# A helical minibinder against a DUF2493 domain

A leucine near the end of a target helix was the most distinctive residue of this site, offering a nonpolar surface to two binder helices. The target was a DUF2493 domain-containing protein from Isosphaeraceae, and the binder was a 94-residue miniprotein. All structures and outcomes here were computed, with no measured affinities behind them.

Target sequence: MRIIVTGDRKWYVPELAEAILARLILRYGGSLVIVHGAATGVDQSFSEACADSGIEQERHPARWEDVYVEGAVVRHDRKRPYNANAGPMRNAEMVALGADMCIALHRRIRLSKGTRDCALRAIEARVPTYLIESELGEPRRLSFSDLV

Starting binder: RRRRRRRRRRRERREALREMLEAWDDFQDALRRLKSGSGDPKRDLRAIYRAILRFYRALKTLDLETRDIALSDLRDALLEALETYEAQIARERR

Co-folded model of the target and the binder:
């Protein structure tokens, strides 16, 4: 079972990640794979919890240096050119590979770029998508209208 | 070289068995505290989640084929703990 986790790069929630993973293990057993973007915050929280518990994970880091790929949006406002579209392209890759569920962790998802983008792609692909907005961990189902 | 691998595997299996038993004991102790109200409920629930993850890791090392059987017992115990505690956790809004 493949679960996409996406969320706020500034929200480090290791205890919440542990709680979510424990619940997922109880429900789905040993066939669980956590798919994430290998970013900071939420991604890091799940990556660390997966490593500590032996839960399989699949990392998809954004390829910021891929400035020549089709669809790249090249920017020069840093020391080196980078592909500003690398995040959305990584999100599209994760969803295109297939998932059974998407879990988004963000306190204000409508104001986010990356987390909102990943959730919209998952919903469009008909992946059941849930939002967790606080450390209390109460998930709610997302629809396309919730994010537009 | 084969003999070193066999010694390491046996040591790893003994350590995993011990960790599994310790995780189960820690789980039961935390559940007991949660039901009795003798401790901090948020800390006890966190200990429950951590024990589940430790048990899973140990079970995976020992024998993946028996993992689902052990998880049903943990699931039943966790559902009982959540039922006992859901309203209190929701009311503690900080």
């Amino acid at each position: 079972m493949r679960i996409i986790v996406t969320g706020d790069r500034k929200w480090y929630v290791p205890e919440l990640a542990e709680a979510i993973l424990a619940r997922l293990i109880l429900r789905y057993g040993g066939s669980l794979v956590i798919v994430h973007g290998a970013a900071t915050g939420v991604d890091q929280s799940f990556s660390e919890a997966c490593a500590d518990s032996g839960i399989e994970q699949e990392r998809h880091p954004a390829r910021w240096e891929d400035v020549y790929v089709e669809g790249a949006v090249v920017r020069h406002d840093r020391k080196r050119p980078y592909n500003a579209n690398a995040g959305p392209m990584r999100n599209a890759e994760m969803v295109a590979l297939g998932a059974d569920m998407c879990i988004a962790l963000h306190r204000r998802i409508r104001l986010s770029k990356g987390t909102r983008d990943c959730a919209l792609r998952a919903i469009e692909a008909r992946v059941p998508t849930y939002l967790i907005e606080s450390e209390l961990g109460e998930p709610r189902r997302l629809s396309f209208s919730d994010l537009v | 070289r084969r003999r070193r691998r066999r010694r390491r595997r046996r040591r790893e299996r003994r350590e995993a068995l011990r960790e599994m038993l310790e995780a189960w004991d820690d789980f039961q102790d935390a559940l007991r505290r949660l039901k009795s109200g003798s401790g901090d409920p948020k800390r006890d629930l966190r200990a429950i989640y951590r024990a589940i993850l430790r048990f899973y890791r140990a079970l995976k090392t020992l024998d993946l084929e028996t993992r689902d059987i052990a998880l049903s017992d943990l699931r039943d115990a966790l559902l009982e703990a959540l039922e006992t505690y859901e309203a209190q956790i929701a009311r503690e809004r900080r």

That leucine, target L26, initially met binder I52 from helix 2 and R75 and L78 from helix 3. Helix 2 also stretched from the target's acidic E15 and E18, across A19 and A22, to the region around S53 and G54. Each trial was built on, and compared with, the best design up to that point, called the parent sequence.

## The surface around target A22

Trial 1, Y49F, left predicted binding essentially unchanged, and the parent sequence stayed. Both rings packed against target A19 and A22 from helix 2, suggesting that the tyrosine hydroxyl added little on this nonpolar surface.

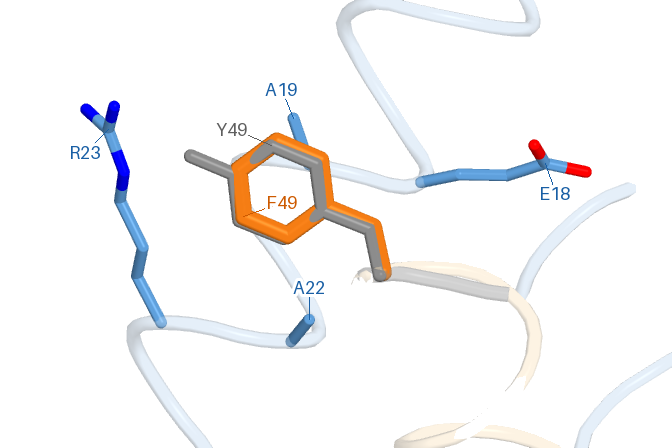
Y49F near target E18, A19, A22 and R23, with the old side chain gray, the new one orange and target residues blue. Each close-up shows one of several predicted models, with close polar atoms joined by dashes; a bond that most other predictions lack is treated as absent in the text.

Trial 2, L53F, was about level by the score and was not kept. The binder's leucine had touched target E18, L21, A22 and S53, and phenylalanine exchanged A22 for target A49. The pose shifted, with binder R46 leaving target E15 for L136 and the backbone of E135. The larger ring apparently fitted through a rearrangement that brought no net benefit.

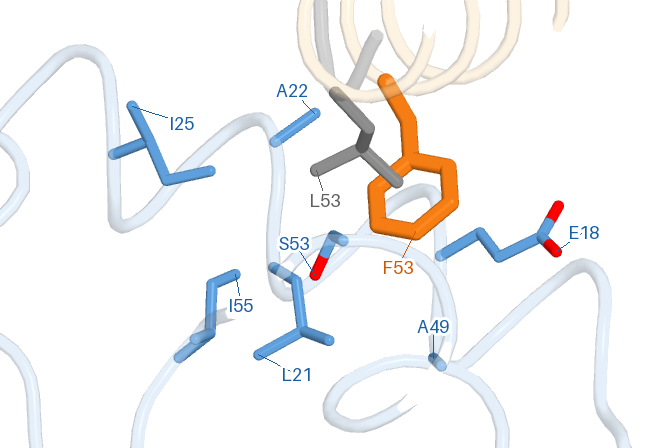
L53F among target E18, L21, A22, I25, A49, S53 and I55.

In trial 3, Y49I+R67Y+L78I gave a poorer predicted binder, which was discarded. No reliable pose emerged. Binder R67 had lacked a steady contact, whereas Y49 had covered target A19 and A22 and L78 had met target L26. Isoleucine branches close to the backbone and may have covered these surfaces less well, but the three changes could not be separated.

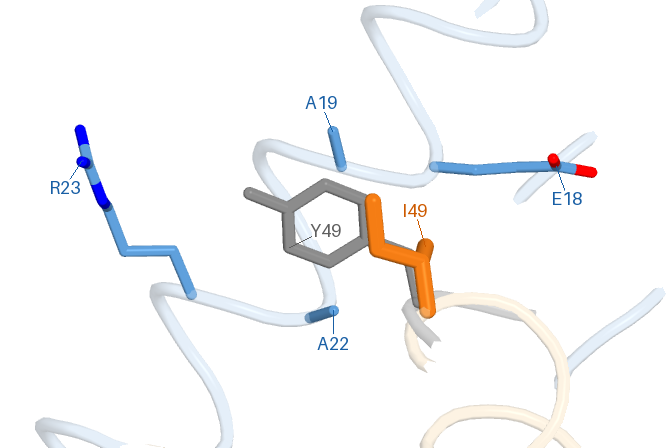
Y49I beside target E18, A19, A22 and R23.

With L53Y+R57F+L71W in trial 4, the modelled interaction got weaker, so the parent sequence remained. Binder L53 had occupied the central patch, R57 had hydrogen-bonded to the backbone of target A51 and D52, and L71 had touched target I25. The variant docked differently, with none of the new rings in steady contact. Their combined bulk may have been too much for the original fit.

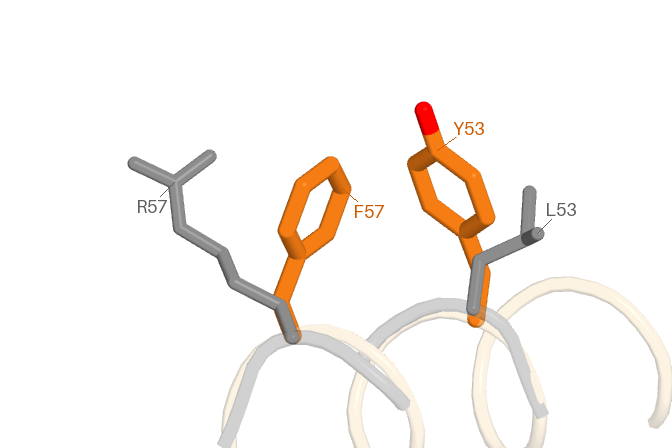
L53Y+R57F, with the old binder laid onto the new pose and no target residue near enough to draw.

Trial 5, I52T+L53W+L82R, was far inferior by the score and was dropped. Binder I52 had packed on target A22 and L26, and L82 on target R23; the variant had no dependable pose. Threonine's lower hydrophobicity, tryptophan's size at position 53 and an arginine facing another arginine were all plausible causes.

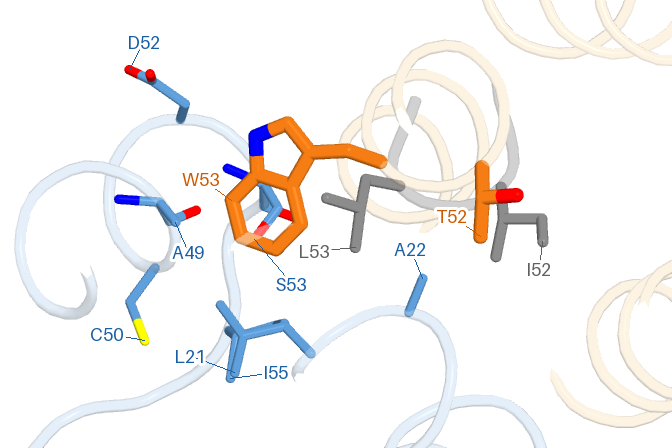
L53W+I52T, with the variant laid onto the earlier pose, near target L21, A22, A49, C50, D52, S53 and I55.

## Target I25, L26 and the neighboring loops

Predicted binding was much weaker with Y56L+L74M in trial 6, and neither change was retained. The ring of binder Y56 had spanned target I25, G30 and I55, while L74 had only grazed target L26. The variant could not be placed with confidence. Losing the broad ring seemed the likelier cause, though it was not tested alone.

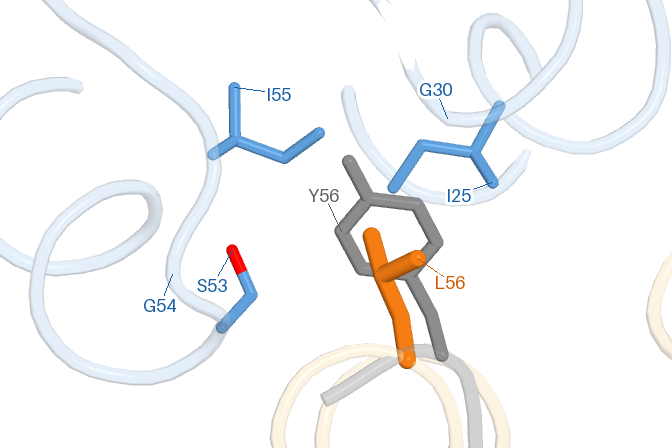
Y56L near target I25, G30, S53, G54 and I55.

Trial 7, I52Y+L82V, produced a much poorer predicted binder and was set aside. Again no convincing pose was found. Tyrosine may have crowded the space that binder I52 filled against target A22 and L26, or valine may have fallen short of target R23.

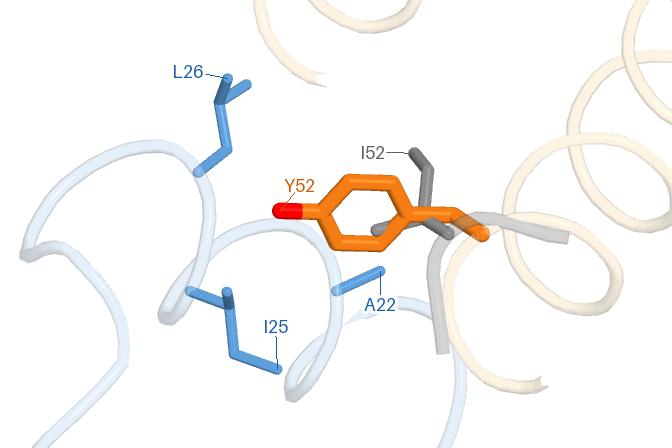
I52Y beside target A22, I25 and L26.

In trial 8, L17R+R57K+K60L made little difference to predicted binding and was not adopted. Binder position 17, in helix 1, had no steady contact in either form. K57 kept a hydrogen bond to the backbone of target D52 but lost arginine's bond to A51. L60 packed against target G54, where lysine had donated a hydrogen bond. Those polar contacts seemed dispensable, although opposing effects could have cancelled.

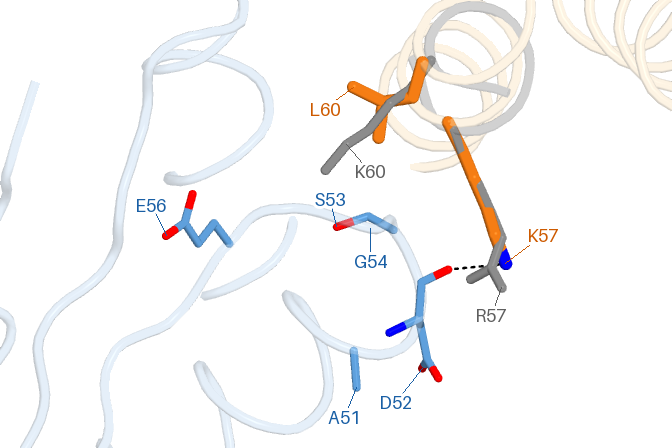
R57K+K60L near target A51, D52, S53, G54 and E56.

Trial 9, R57K+L78Y, was far superior by the score and became the parent sequence. Binder K57 behaved as in trial 8, and Y78 took over leucine's packing on target L26. Binder Y49 also gained contact with target R23, and L71 with target G29. A broad ring covering L26 was a plausible source of the gain, since R57K had already appeared in a neutral combination, but L78Y was never isolated.

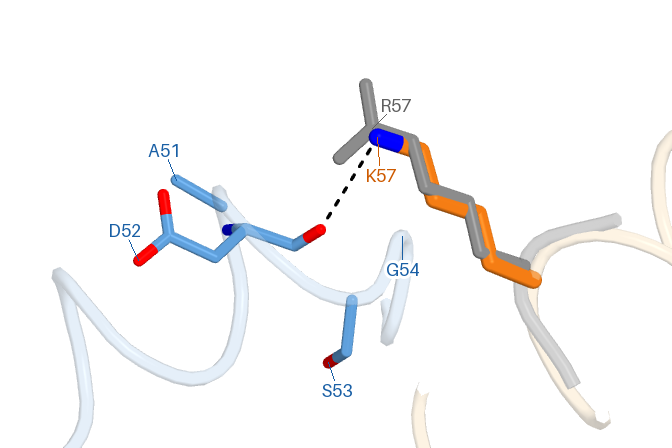
R57K near target A51, D52, S53 and G54.

The modelled interaction got stronger with D29A+K60L+D68R in trial 10, and all three changes were carried forward. Binder L60 again replaced a hydrogen bond to target G54 with packing. Positions 29 and 68, in binder helices 1 and 3, had no steady target contact before or after. Removing two acidic side chains might have altered the binder's stability or long-range electrostatics, but the contacts did not identify the cause.

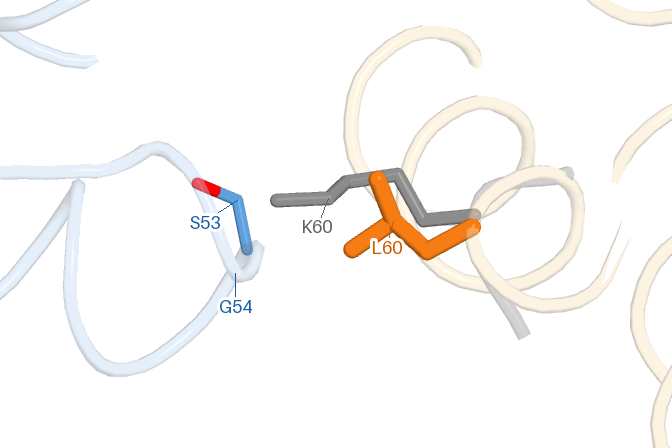
K60L beside target S53 and G54.

## Positions behind the binding face

Trial 11, A58G, gave a better predicted binder and became the parent sequence. Neither residue at this helix 2 position held a target contact, yet the interface changed. Binder Y56 gained packing on target S31 and a hydrogen bond to the backbone of L32, and binder R46 added a salt bridge to target E18. Binder K57 lost its contacts with target D52 and S53, and L60 left target G54. Glycine usually destabilizes a helix, but here it may have let helix 2 settle differently.

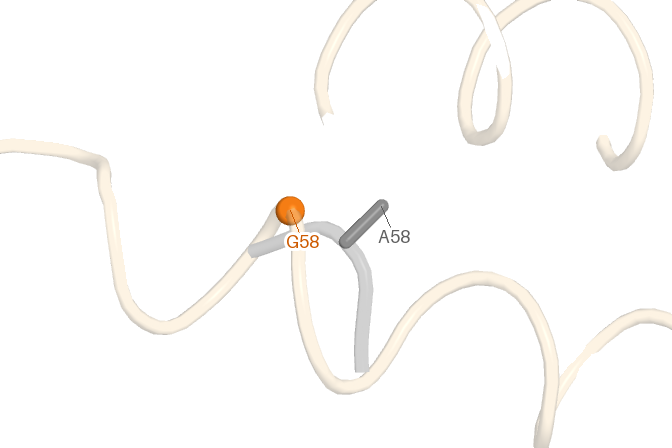
A58G, with the old binder laid onto the new pose and no target residue near enough to draw.

For A16G in trial 12, predicted binding was weaker, and the parent sequence stood. This helix 1 position also lay off the interface. Binder Y56 moved from target S31 and L32 to G30, K57 regained its bond to target D52, and R46 lost its salt bridge to target E18. That undid much of the previous rearrangement, though the contacts did not reveal how this glycine caused it.

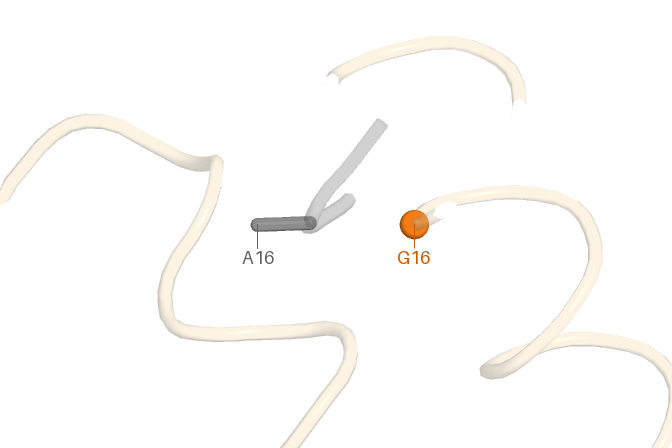
A16G, with no target residue close enough to be shown.

## The nonpolar rim and the acidic end

Trial 13, L71F+L74R, was far inferior by the score and was not kept. On helix 3, binder F71 reached target I25 and L26 as well as leucine's partner G29, but R74 lost the packing that L74 by then made on target L26. The pose shifted, separating binder R46 from target E18 and Y56 from target S31 and L32. The ring may have wedged the binder out of place, or arginine may have suited the nonpolar rim poorly.

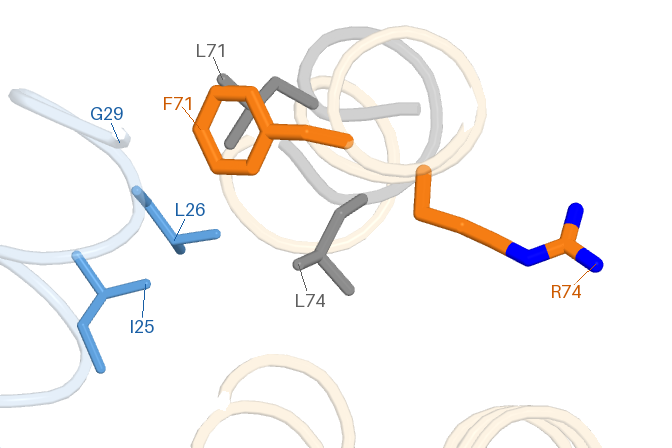
L71F+L74R near target I25, L26 and G29.

K57F+L59R, in trial 14, made the modelled interaction much weaker and was discarded. Binder K57 had only brushed target S53 and G54, and L59 had just reached target I25, yet no trustworthy pose remained. Such light contacts explained little, although a charge beside I25 or a bulky ring at binder position 57 could have disturbed the fit.

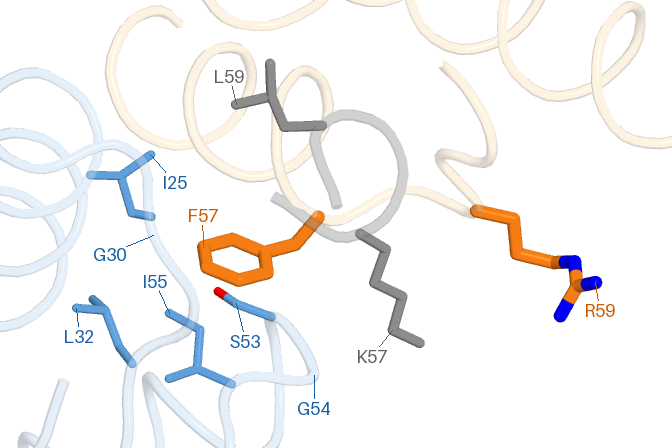
K57F+L59R near target I25, G30, L32, S53, G54 and I55.

In trial 15, R46N gave a much poorer predicted binder, and the arginine stayed. Binder R46 had formed salt bridges with target E15 and E18, whereas the short, neutral asparagine scarcely reached E15. The pose shifted, and binder Y56 lost target S31, L32 and G54. This single change suggested that charge and reach at the acidic end helped hold all of helix 2 in place.

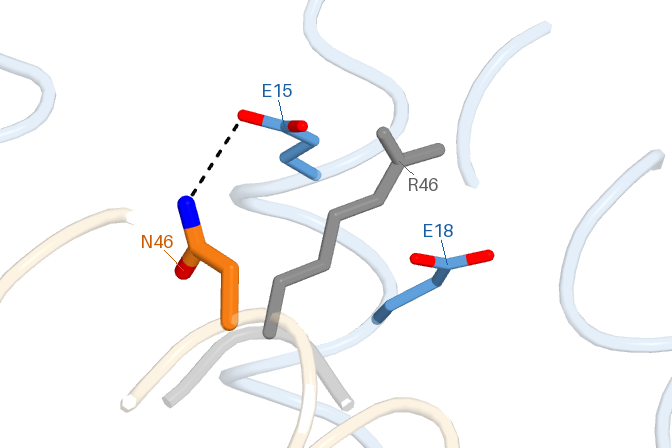
R46N beside target E15 and E18.

Predicted binding was far weaker for Y56R+K57L in trial 16, which was also dropped. Binder Y56 had packed on target I25, S31, G54 and I55 and bonded to the backbone of L32, while K57 had been marginal. The variant docked differently, with neither new residue in steady contact. As in trial 6, loss of the ring was the likelier explanation, but a second change accompanied it.

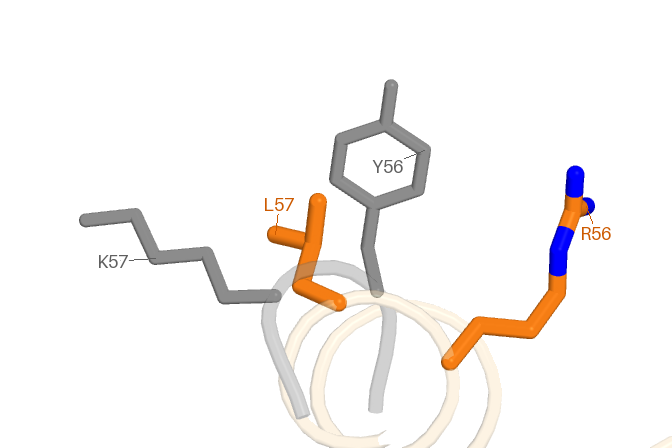
Y56R+K57L, with the old binder laid onto the new pose and no target residue near enough to draw.

## The interface as a whole

The best design came from trial 11 and carried D29A+R57K+A58G+K60L+D68R+L78Y. It was a far better predicted binder than the starting design, with a confidently modelled interface.

Final binder: RRRRRRRRRRRERREALREMLEAWDDFQAALRRLKSGSGDPKRDLRAIYRAILRFYKGLLTLDLETRRIALSDLRDAYLEALETYEAQIARERR

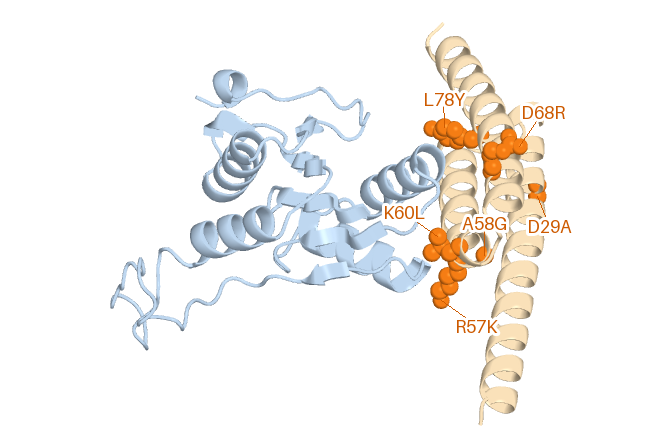
The final complex, with the target pale blue, the binder pale orange and side chains that differ from the start as orange spheres.

The predictions favored a largely nonpolar binding face with a positively charged end. Binder R46 and R50 supplied long cationic side chains for target E15 and E18, with the clearest evidence for R46. Across target A22, the favored arrangement was an aromatic ring at binder position 49 and aliphatic residues at 52 and 53, where phenylalanine at 53 was tolerated without gain. Binder Y56 combined packing on target I25 and I55 with a backbone hydrogen bond to L32, while binder L60 and L71 met the loop from target G29 to S31. Binder L74, R75 and Y78 surrounded target L26, with R75 also bonding to the backbone of L26 and R27.

The predictions argued against a short, neutral replacement for binder R46. Less directly, because the changes came in groups, they disfavored removing the ring at binder position 56, placing large rings at 52, 57 or 71, and putting charges at 59 or 74. Glycine away from the interface was favored at binder position 58 but not at 16, so its effect depended on the position.